# Reshaping an antibody Fv against an HxlR-type protein

The target was an HTH hxlR-type domain-containing protein from Bacillota.

Target sequence: MRKTYQQMIKCHCDAANTLAIIGGKWKLLLLNHLLQDDRGFNELSRLLKGITPHTLSKDLKELIEDGLVVKTILQEMPPKTSYALTDKGRELDLILTEIKKFGHKYPIQLAKEE

Starting Fv, with heavy (H:) and light (L:) chains each numbered sequentially: VH: QVQLVQSGAEVKKPGASVKVSCKASGYGALQRVIHWVRQAPGQGLEWMGWISMLLGSTNYAQKVQGRVTMTADTSTSTAYMDLRSLRSDDTAVYYCARRDEDDDGFVWGQGTTVTVSS VL: DIVMTQTPLSLSVTPGQPASISCKSSQSLVLSPGTTALYWYLQKPGQPPQLLIYEASNRASGVPDRFSGSGSGTDFTLKISRVEAEDVGIYYCMQQSQPPLTFGQGTKVEIK

Here is the predicted structure of the unmutated complex.
């Protein structure tokens, strides 16, 4: 999904740029948890039920590369890390707030399980 | 597991400033942001803002924006809340709080009574 | 800002009788599947608040079985199956889903 949005930003569309940064299955949910508090890797894995460690690591790496998240190494042995939003990352607060308001006002109907 | 101990009660005049401290102790003391919440006499709870102990970044409630500064000293695991230009309606008990690592509920400090009287 | 509305604001309860407190949020408090940022606190007279219920429905460690939380999305309920004298105080719901963190107005529970 990130690569798909990146291909669209060749048209210099600011909305597509934002979607390239925050789009995908897990990134918005990950950002919701980081807006609450600084979080460790294993903690984020527990909070985002169903995410694989590979996907979590990839999404965090991309958010760090985009300047939205900072990784702090608390301890080397055993390894312990904390992830936190940068000041740039915290600017997403208002965007996520408006996304949540829209989703609350206009919920989609969930498909029945077969 | 983490305990929060706050500085003692303060009596101030309008226009003065107050600085309340909150020392976090125990394993993982720096791993959570510190929130500040106040409660005027006979009133409900009002969130004032938070500070990341690791980064020093802050988020302030609009009602106190411009009058509050939150800081952290990582060497002592102590957060500070400095409220300036005090008014009589700033009279309240000021709590610091942080999330517990297991349930994300707040662990609260004991509270610091600040009285602003003319 | 997420508005938290508690009802009732005051309860006077005969000892041993049930009590029920409603909390309604202006937006969903679900952060991710299985995670709801709704918390209940009890503030006893002269004390800081203490956690009763985390994530809408889970009792905090040491909280008696007579306390239960329910609800999801925007509508939440705290129930006390049999009110005891030690349950006197002000009950607050709180959302922790996004800043600014907001509380319900509080529900004062008293014994008749």
């Amino acid at each position: 999904m990130r690569k798909t949005y990146q291909q669209m930003i060749k048209c210099h569309c600011d909305a597509a740029n934002t979607l390239a940064i925050i789009g995908g299955k897990w990134k918005l949910l990950l950002l919701n948890h980081l807006l609450q508090d600084d979080r460790g890797f294993n903690e984020l894995s527990r909070l985002l039920k169903g995410i694989t460690p590979h996907t979590l690591s990839k999404d965090l790496k991309e958010l760090i590369e985009d300047g939205l998240v900072v990784k702090t190494i608390l301890q080397e042995m055993p390894p312990k890390t904390s992830y936190a939003l940068t000041d740039k990352g915290r600017e997403l607060d208002l965007i996520l707030t408006e996304i949540k308001k829209f989703g609350h006002k206009y919920p989609i109907q969930l498909a029945k399980e077969e | 597991q983490v305990q929060l101990v706050q500085s003692g009660a303060e009596v101030k005049k309008p226009g003065a400033s107050v600085k309340v401290s909150c020392k976090a102790s125990g394993y993982g003391a720096l791993q959570r942001v510190i929130h500040w919440v106040r409660q005027a006499p006979g009133q409900g709870l009002e969130w004032m803002g938070w500070i990341s102990m690791l980064l020093g970044s802050t988020n302030y409630a609009q009602k106190v924006q411009g009058r509050v500064t939150m800081t952290a000293d990582t060497s002592t695991s102590t957060a500070y809340m400095d409220l300036r230009s005090l008014r009589s309606d700033d009279t309240a008990v000021y709590y610091c709080a942080r999330r517990d690592e297991d349930d994300d509920g707040f662990v609260w400090g004991q509270g610091t009574t600040v009285t602003v009287s003319s | 800002d997420i508005v938290m509305t508690q009802t009732p604001l005051s309860l006077s309860v005969t000892p041993g009788q049930p009590a029920s407190i409603s909390c309604k949020s202006s937006q969903s408090l679900v952060l991710s599947p299985g995670t709801t940022a709704l918390y209940w606190y009890l503030q006893k007279p002269g004390q800081p608040p203490q956690l009763l219920i985390y994530e809408a429905s889970n009792r905090a460690s040491g909280v008696p079985d007579r306390f239960s939380g329910s609800g999801s999305g925007t509508d939440f309920t705290l129930k006390i199956s049999r009110v005891e004298a030690e349950d006197v105080g002000i009950y607050y719901c709180m959302q922790q889903s996004q800043p600014p963190l907001t509380f319900g107005q509080g529900t004062k529970v008293e014994i008749k």

All structures here were computed, and each change in binding is a model's judgment of a variant's interface rather than a measurement.

## The acidic patch and the neighboring helix

The first candidate combined H:R32Q with L:S32I. H:R32 had formed salt bridges with target D37 and E43 and a hydrogen bond to the D38 backbone. L:S32 had rested against target L29 while hydrogen bonding to H33 and the L47 backbone.

The pair was predicted to weaken binding severely, and the Fv could no longer be placed with confidence. Glutamine lacks arginine's charge and isoleucine lacks serine's hydroxyl, so either substitution could have removed a polar anchor.

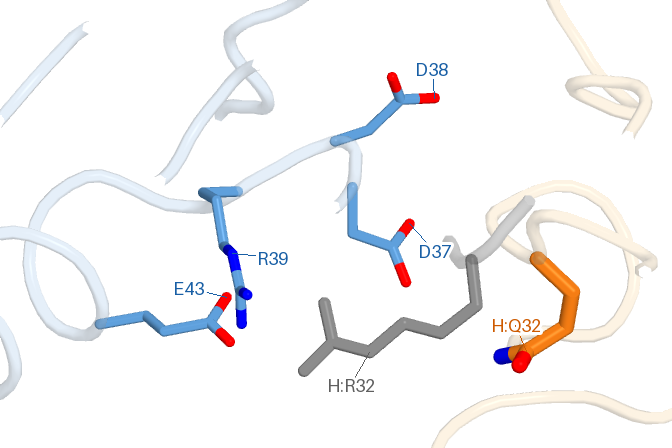
H:R32Q overlaid on the earlier pose near target D37, D38, R39 and E43, with the old side chain gray, the new one orange and target residues blue. The close-ups each come from a single predicted structure, whose polar contacts are dashed; the description keeps to bonds found in a majority of the models.

Next, again from the starting design, came H:S52M and H:R99Y. The serine had hydrogen bonded to target D38, while the arginine had paired with D37 and bonded to the Q36 backbone. This candidate was computed to be highly unfavorable and gave no reliable binding geometry. Bulky neutral side chains were probably poor partners for the adjacent aspartates, though their separate effects were unresolved.

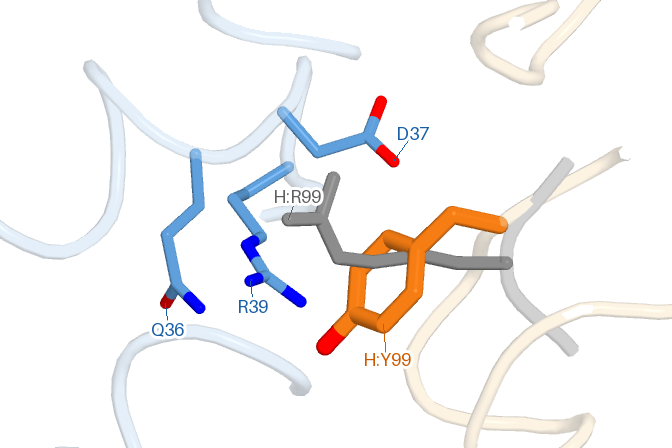
H:R99Y superimposed on the earlier pose, with target Q36, D37 and R39.

Another candidate paired H:R32Q, at the arginine bridging target D37 and E43, with L:L31W, at a leucine lying against target N32, H33 and Q36. Predicted binding diminished sharply, and the complex was too uncertain to read. The lost charge was again a suspect, and tryptophan may also have crowded the helix.

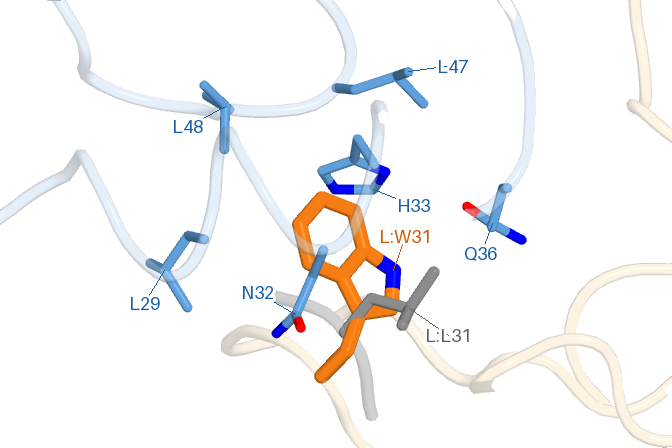
L:L31W placed on the earlier pose among target L29, N32, H33, Q36, L47 and L48.

L:Q27D altered a glutamine that leaned on target K101. It was predicted to leave binding essentially unchanged and was not kept. The aspartate made no lasting contact despite the nearby lysine, suggesting that this edge contributed little.

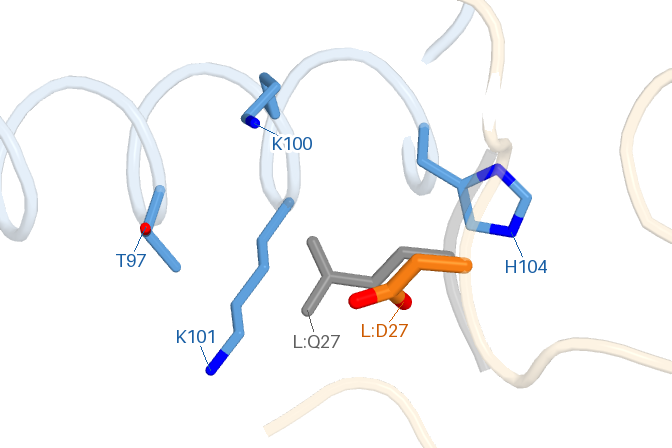
L:Q27D with target T97, K100, K101 and H104.

H:R32A and L:S28T followed, shortening the arginine at the acidic patch and adding a methyl to a serine that only grazed target H104. Together they were expected to hurt binding, and the starting Fv remained the best design so far. No trustworthy pose emerged, but lost salt bridges seemed a likelier cause than the small peripheral change.

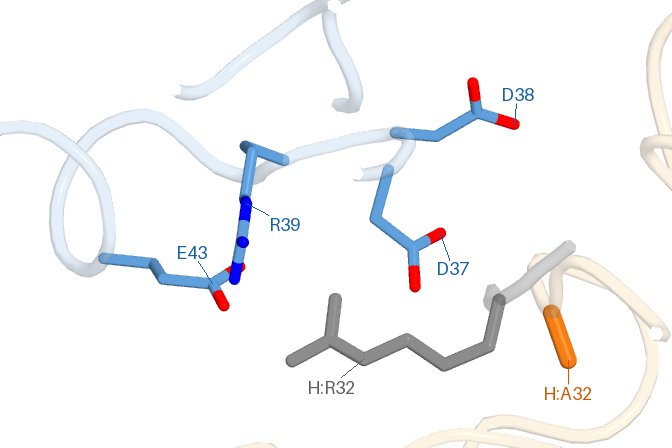
H:R32A overlaid on the earlier pose beside target D37, D38, R39 and E43.

## The target's strands and flanking loops

The next substitutions were H:Q31L and L:S97G. H:Q31 had lain against target L74 and K80, hydrogen bonding to the lysine, and L:S97 had just brushed target Q36 and K100. The combination was predicted to improve binding, and both were carried forward.

H:L31 sat against target K80 and S82, with its backbone hydrogen bonded to S82. Nearby, H:Y27 gained contacts with target E76 and P78. L:G97 still only skimmed target Q36, which lost its packing with H:R99 and its bond to the L:Q96 backbone. Leucine may have seated the heavy-chain loop better on the strands, where the lysine's stem offers nonpolar surface, but the glycine could also have contributed.

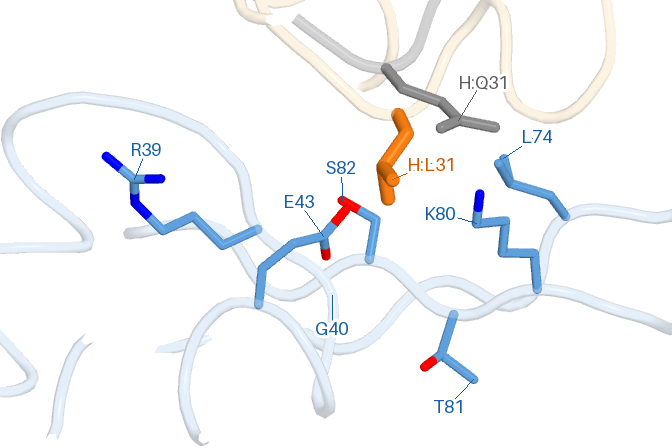
H:Q31L amid target R39, G40, E43, L74, K80, T81 and S82.

On that background came H:G28R and L:G34A. The backbone of H:G28 had hydrogen bonded to target E76, and L:G34 had scarcely reached target K49. The computed effect was neutral, so neither was retained. The alanine settled against K49 and H:R99 regained contacts with target Q36, but the new arginine approached positively charged target K80, and H:Y27 lost its recent contacts. These gains and losses plausibly canceled.

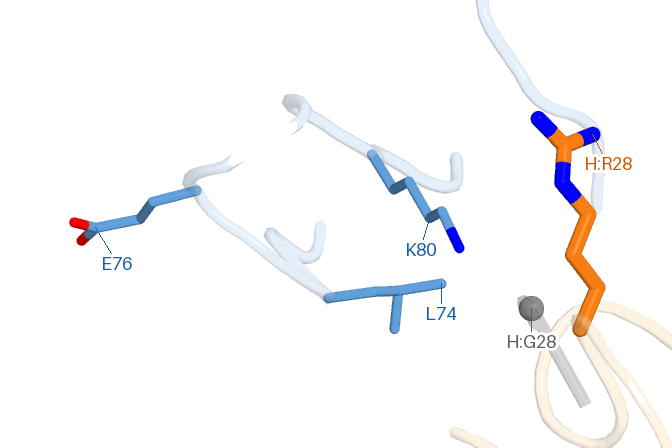
H:G28R near target L74, E76 and K80.

## The charged center and the light-chain flank

H:R32A was then combined with H:D104W. In the best design so far, H:R32 paired with target E43 and touched D37 and the D38 backbone, while H:D104 formed a salt bridge with target R39. The candidate was predicted to impair binding greatly and was dropped. It had no dependable pose, probably because complementary charges had been removed, although tryptophan's bulk may have added to the damage.

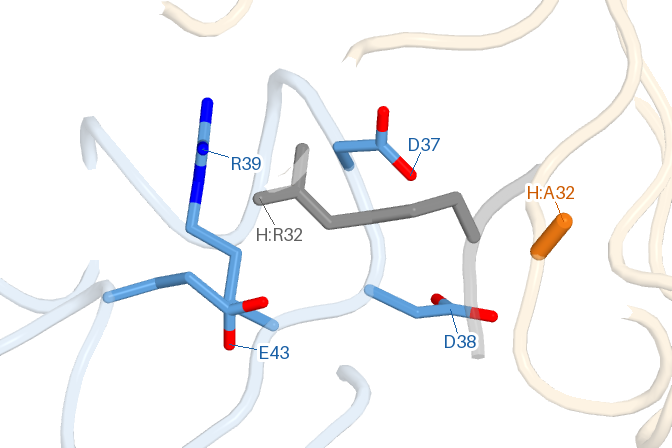
H:R32A mapped onto the earlier pose, alongside target D37, D38, R39 and E43.

L:A56V enlarged a CDR-L2 residue with no persistent target contact. It was expected neither to help nor to hurt, and the alanine stayed. Valine also remained clear of the target, which likely explained the indifference.

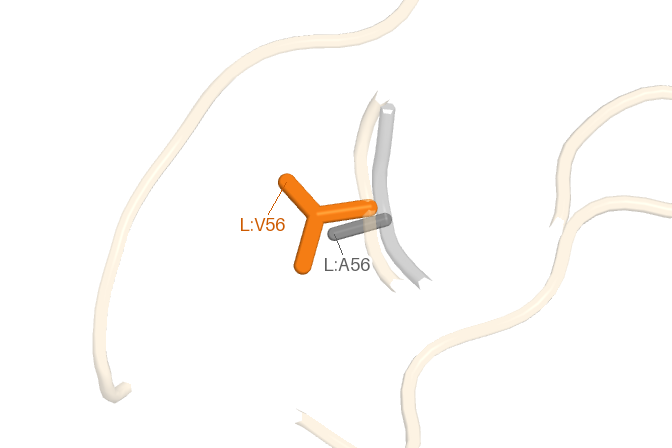
L:A56V, with no target residue near enough to draw.

In CDR-L1, L:S32I was tried with L:G34R. The serine had touched target L29 and hydrogen bonded to H33 and the L47 backbone, while the glycine lay at the fringe of target K49. This pair was computed to be unfavorable and was set aside.

Isoleucine fitted against target L29, N32 and H33 without the serine's hydrogen bonds, and arginine found no stable partner. L:L31 and L:T35 also lost their packing on target H33. Nonpolar contact may have been a poor replacement for the hydroxyl, or replacing glycine may have distorted the loop.

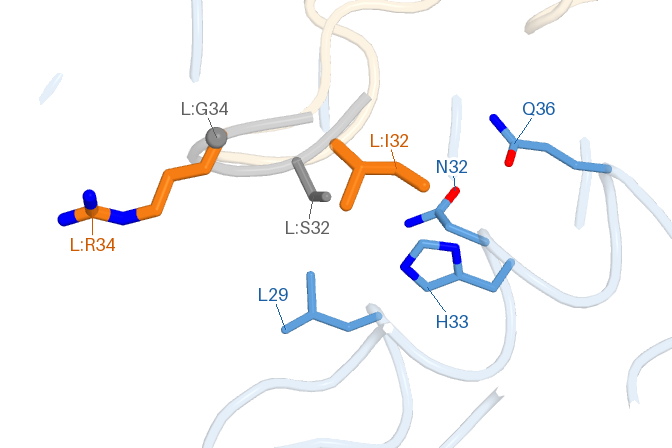
L:S32I and L:G34R with target L29, N32, H33 and Q36, the old binder superimposed on the new pose.

## The CDR3 loops and their surroundings

H:H35G and H:D102Y changed residues that made only glancing contact with target D37 and R46, respectively. Predicted binding held about level, and neither was adopted. Glycine made no consistent contact, tyrosine still only grazed R46, and H:R99 recovered contacts with target Q36. Neither original side chain appeared essential in this setting.

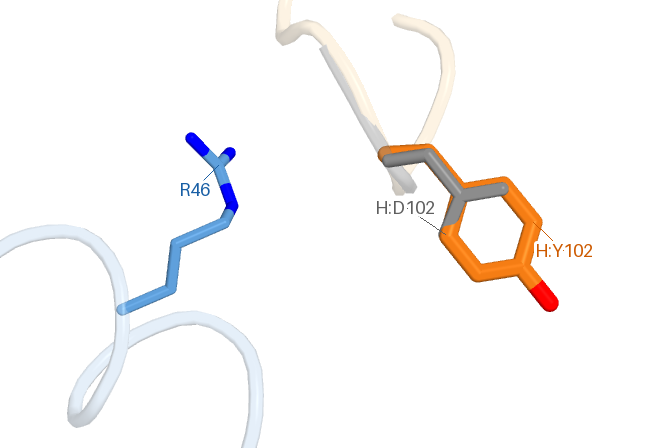
H:D102Y beside target R46.

L:Q98Y replaced a glutamine that hydrogen bonded to target K100. The substitution was computed to make little difference and was not carried on. Tyrosine lay against the same lysine, perhaps trading the hydrogen bond for packing of similar value.

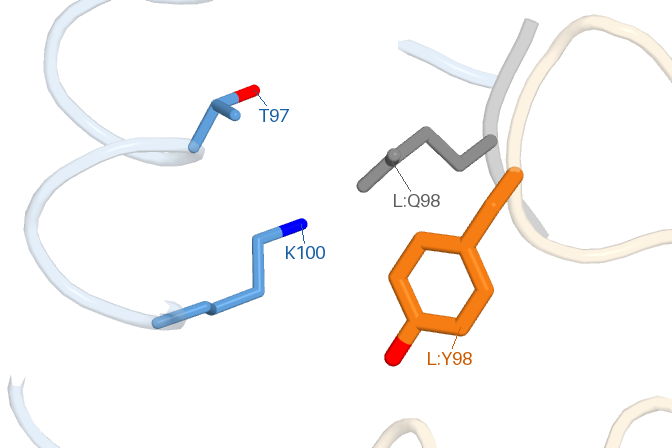
L:Q98Y with target T97 and K100.

## The loops around target D37 and L47

H:V33F was introduced together with L:T35I. The valine had contacted target D37 through both packing and a backbone hydrogen bond. The threonine had touched target H33 and hydrogen bonded to the L47 backbone. This candidate was predicted to strengthen binding and became the best design so far.

H:F33 kept the backbone bond and spread across target Q36, D37 and D38, while L:I35 rested against target L47 and K49. H:R99 regained its bond to the Q36 backbone, although H:Y27 and H:G28 lost some contacts around target E76 and P78. Broader packing that left the charged residues in place was a plausible explanation, but the gain could not be assigned to either substitution alone.

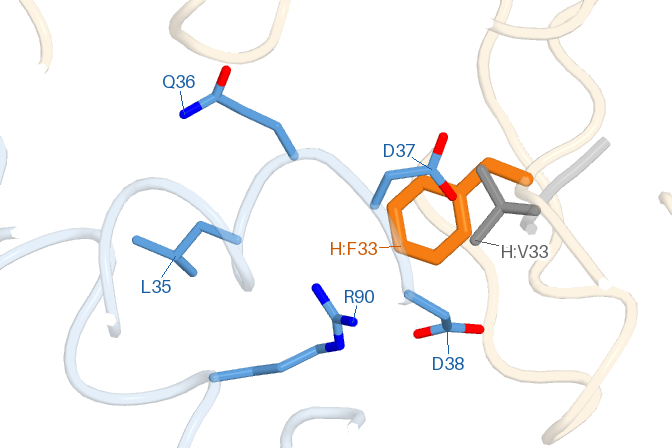
H:V33F with target L35, Q36, D37, D38 and R90.

## The CDR-H2 loop

H:M53P changed a methionine that made no sustained contact with the target. It was predicted to boost binding and was kept. Proline made no such contact either, so direct interactions did not explain the result. Elsewhere, H:Y27 gained contacts with target L74, E76 and the P78 backbone, H:R32 lost its close charge repulsion with target R39, and L:S32 came away from target L29. Proline restricts the backbone and may have adjusted how the neighboring loops sat.

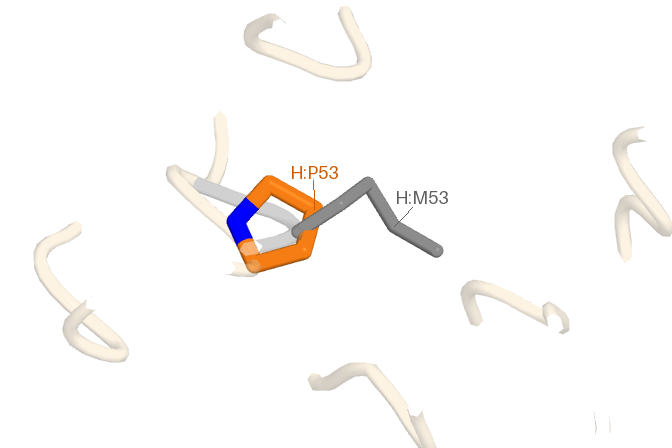
H:M53P, with no target residue within drawing distance.

## The interface as a whole

The best design overall carried H:Q31L, H:V33F, H:M53P, L:T35I and L:S97G. It was predicted to bind far more strongly than the starting Fv, with a confidently modeled interface.

Final sequence: VH: QVQLVQSGAEVKKPGASVKVSCKASGYGALLRFIHWVRQAPGQGLEWMGWISPLLGSTNYAQKVQGRVTMTADTSTSTAYMDLRSLRSDDTAVYYCARRDEDDDGFVWGQGTTVTVSS VL: DIVMTQTPLSLSVTPGQPASISCKSSQSLVLSPGITALYWYLQKPGQPPQLLIYEASNRASGVPDRFSGSGSGTDFTLKISRVEAEDVGIYYCMQQGQPPLTFGQGTKVEIK

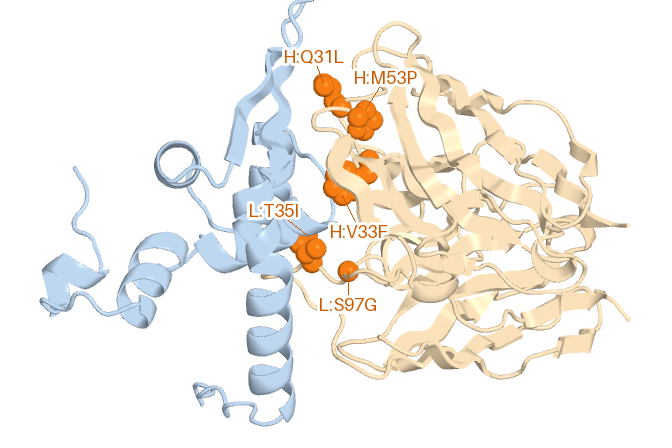
The whole final complex, with the target pale blue, the binder pale orange and side chains that differ from the start as orange spheres.

The predictions favored a charge-matched center: arginines at H:R32 and H:R99 for target E43 and D37, an acid at H:D104 for target R39 and R46, and a small hydroxyl at H:S52 for target D38. They likewise favored L:S32 for its hydrogen bonds to target H33 and the L47 backbone. These positions were only changed in pairs, so their individual importance remained an inference.

Around that center, the predictions favored nonpolar packing, with H:Y27 and H:L31 along the target's strands, aromatic H:F33 over target Q36 to D38, and L:I35 against target L47 and K49. Proline at H:P53 appeared to help indirectly, whereas changes facing target K100 and K101 offered little. The substitutions to avoid were those that traded the central salt bridges or serine hydrogen bonds for side chains unable to make them.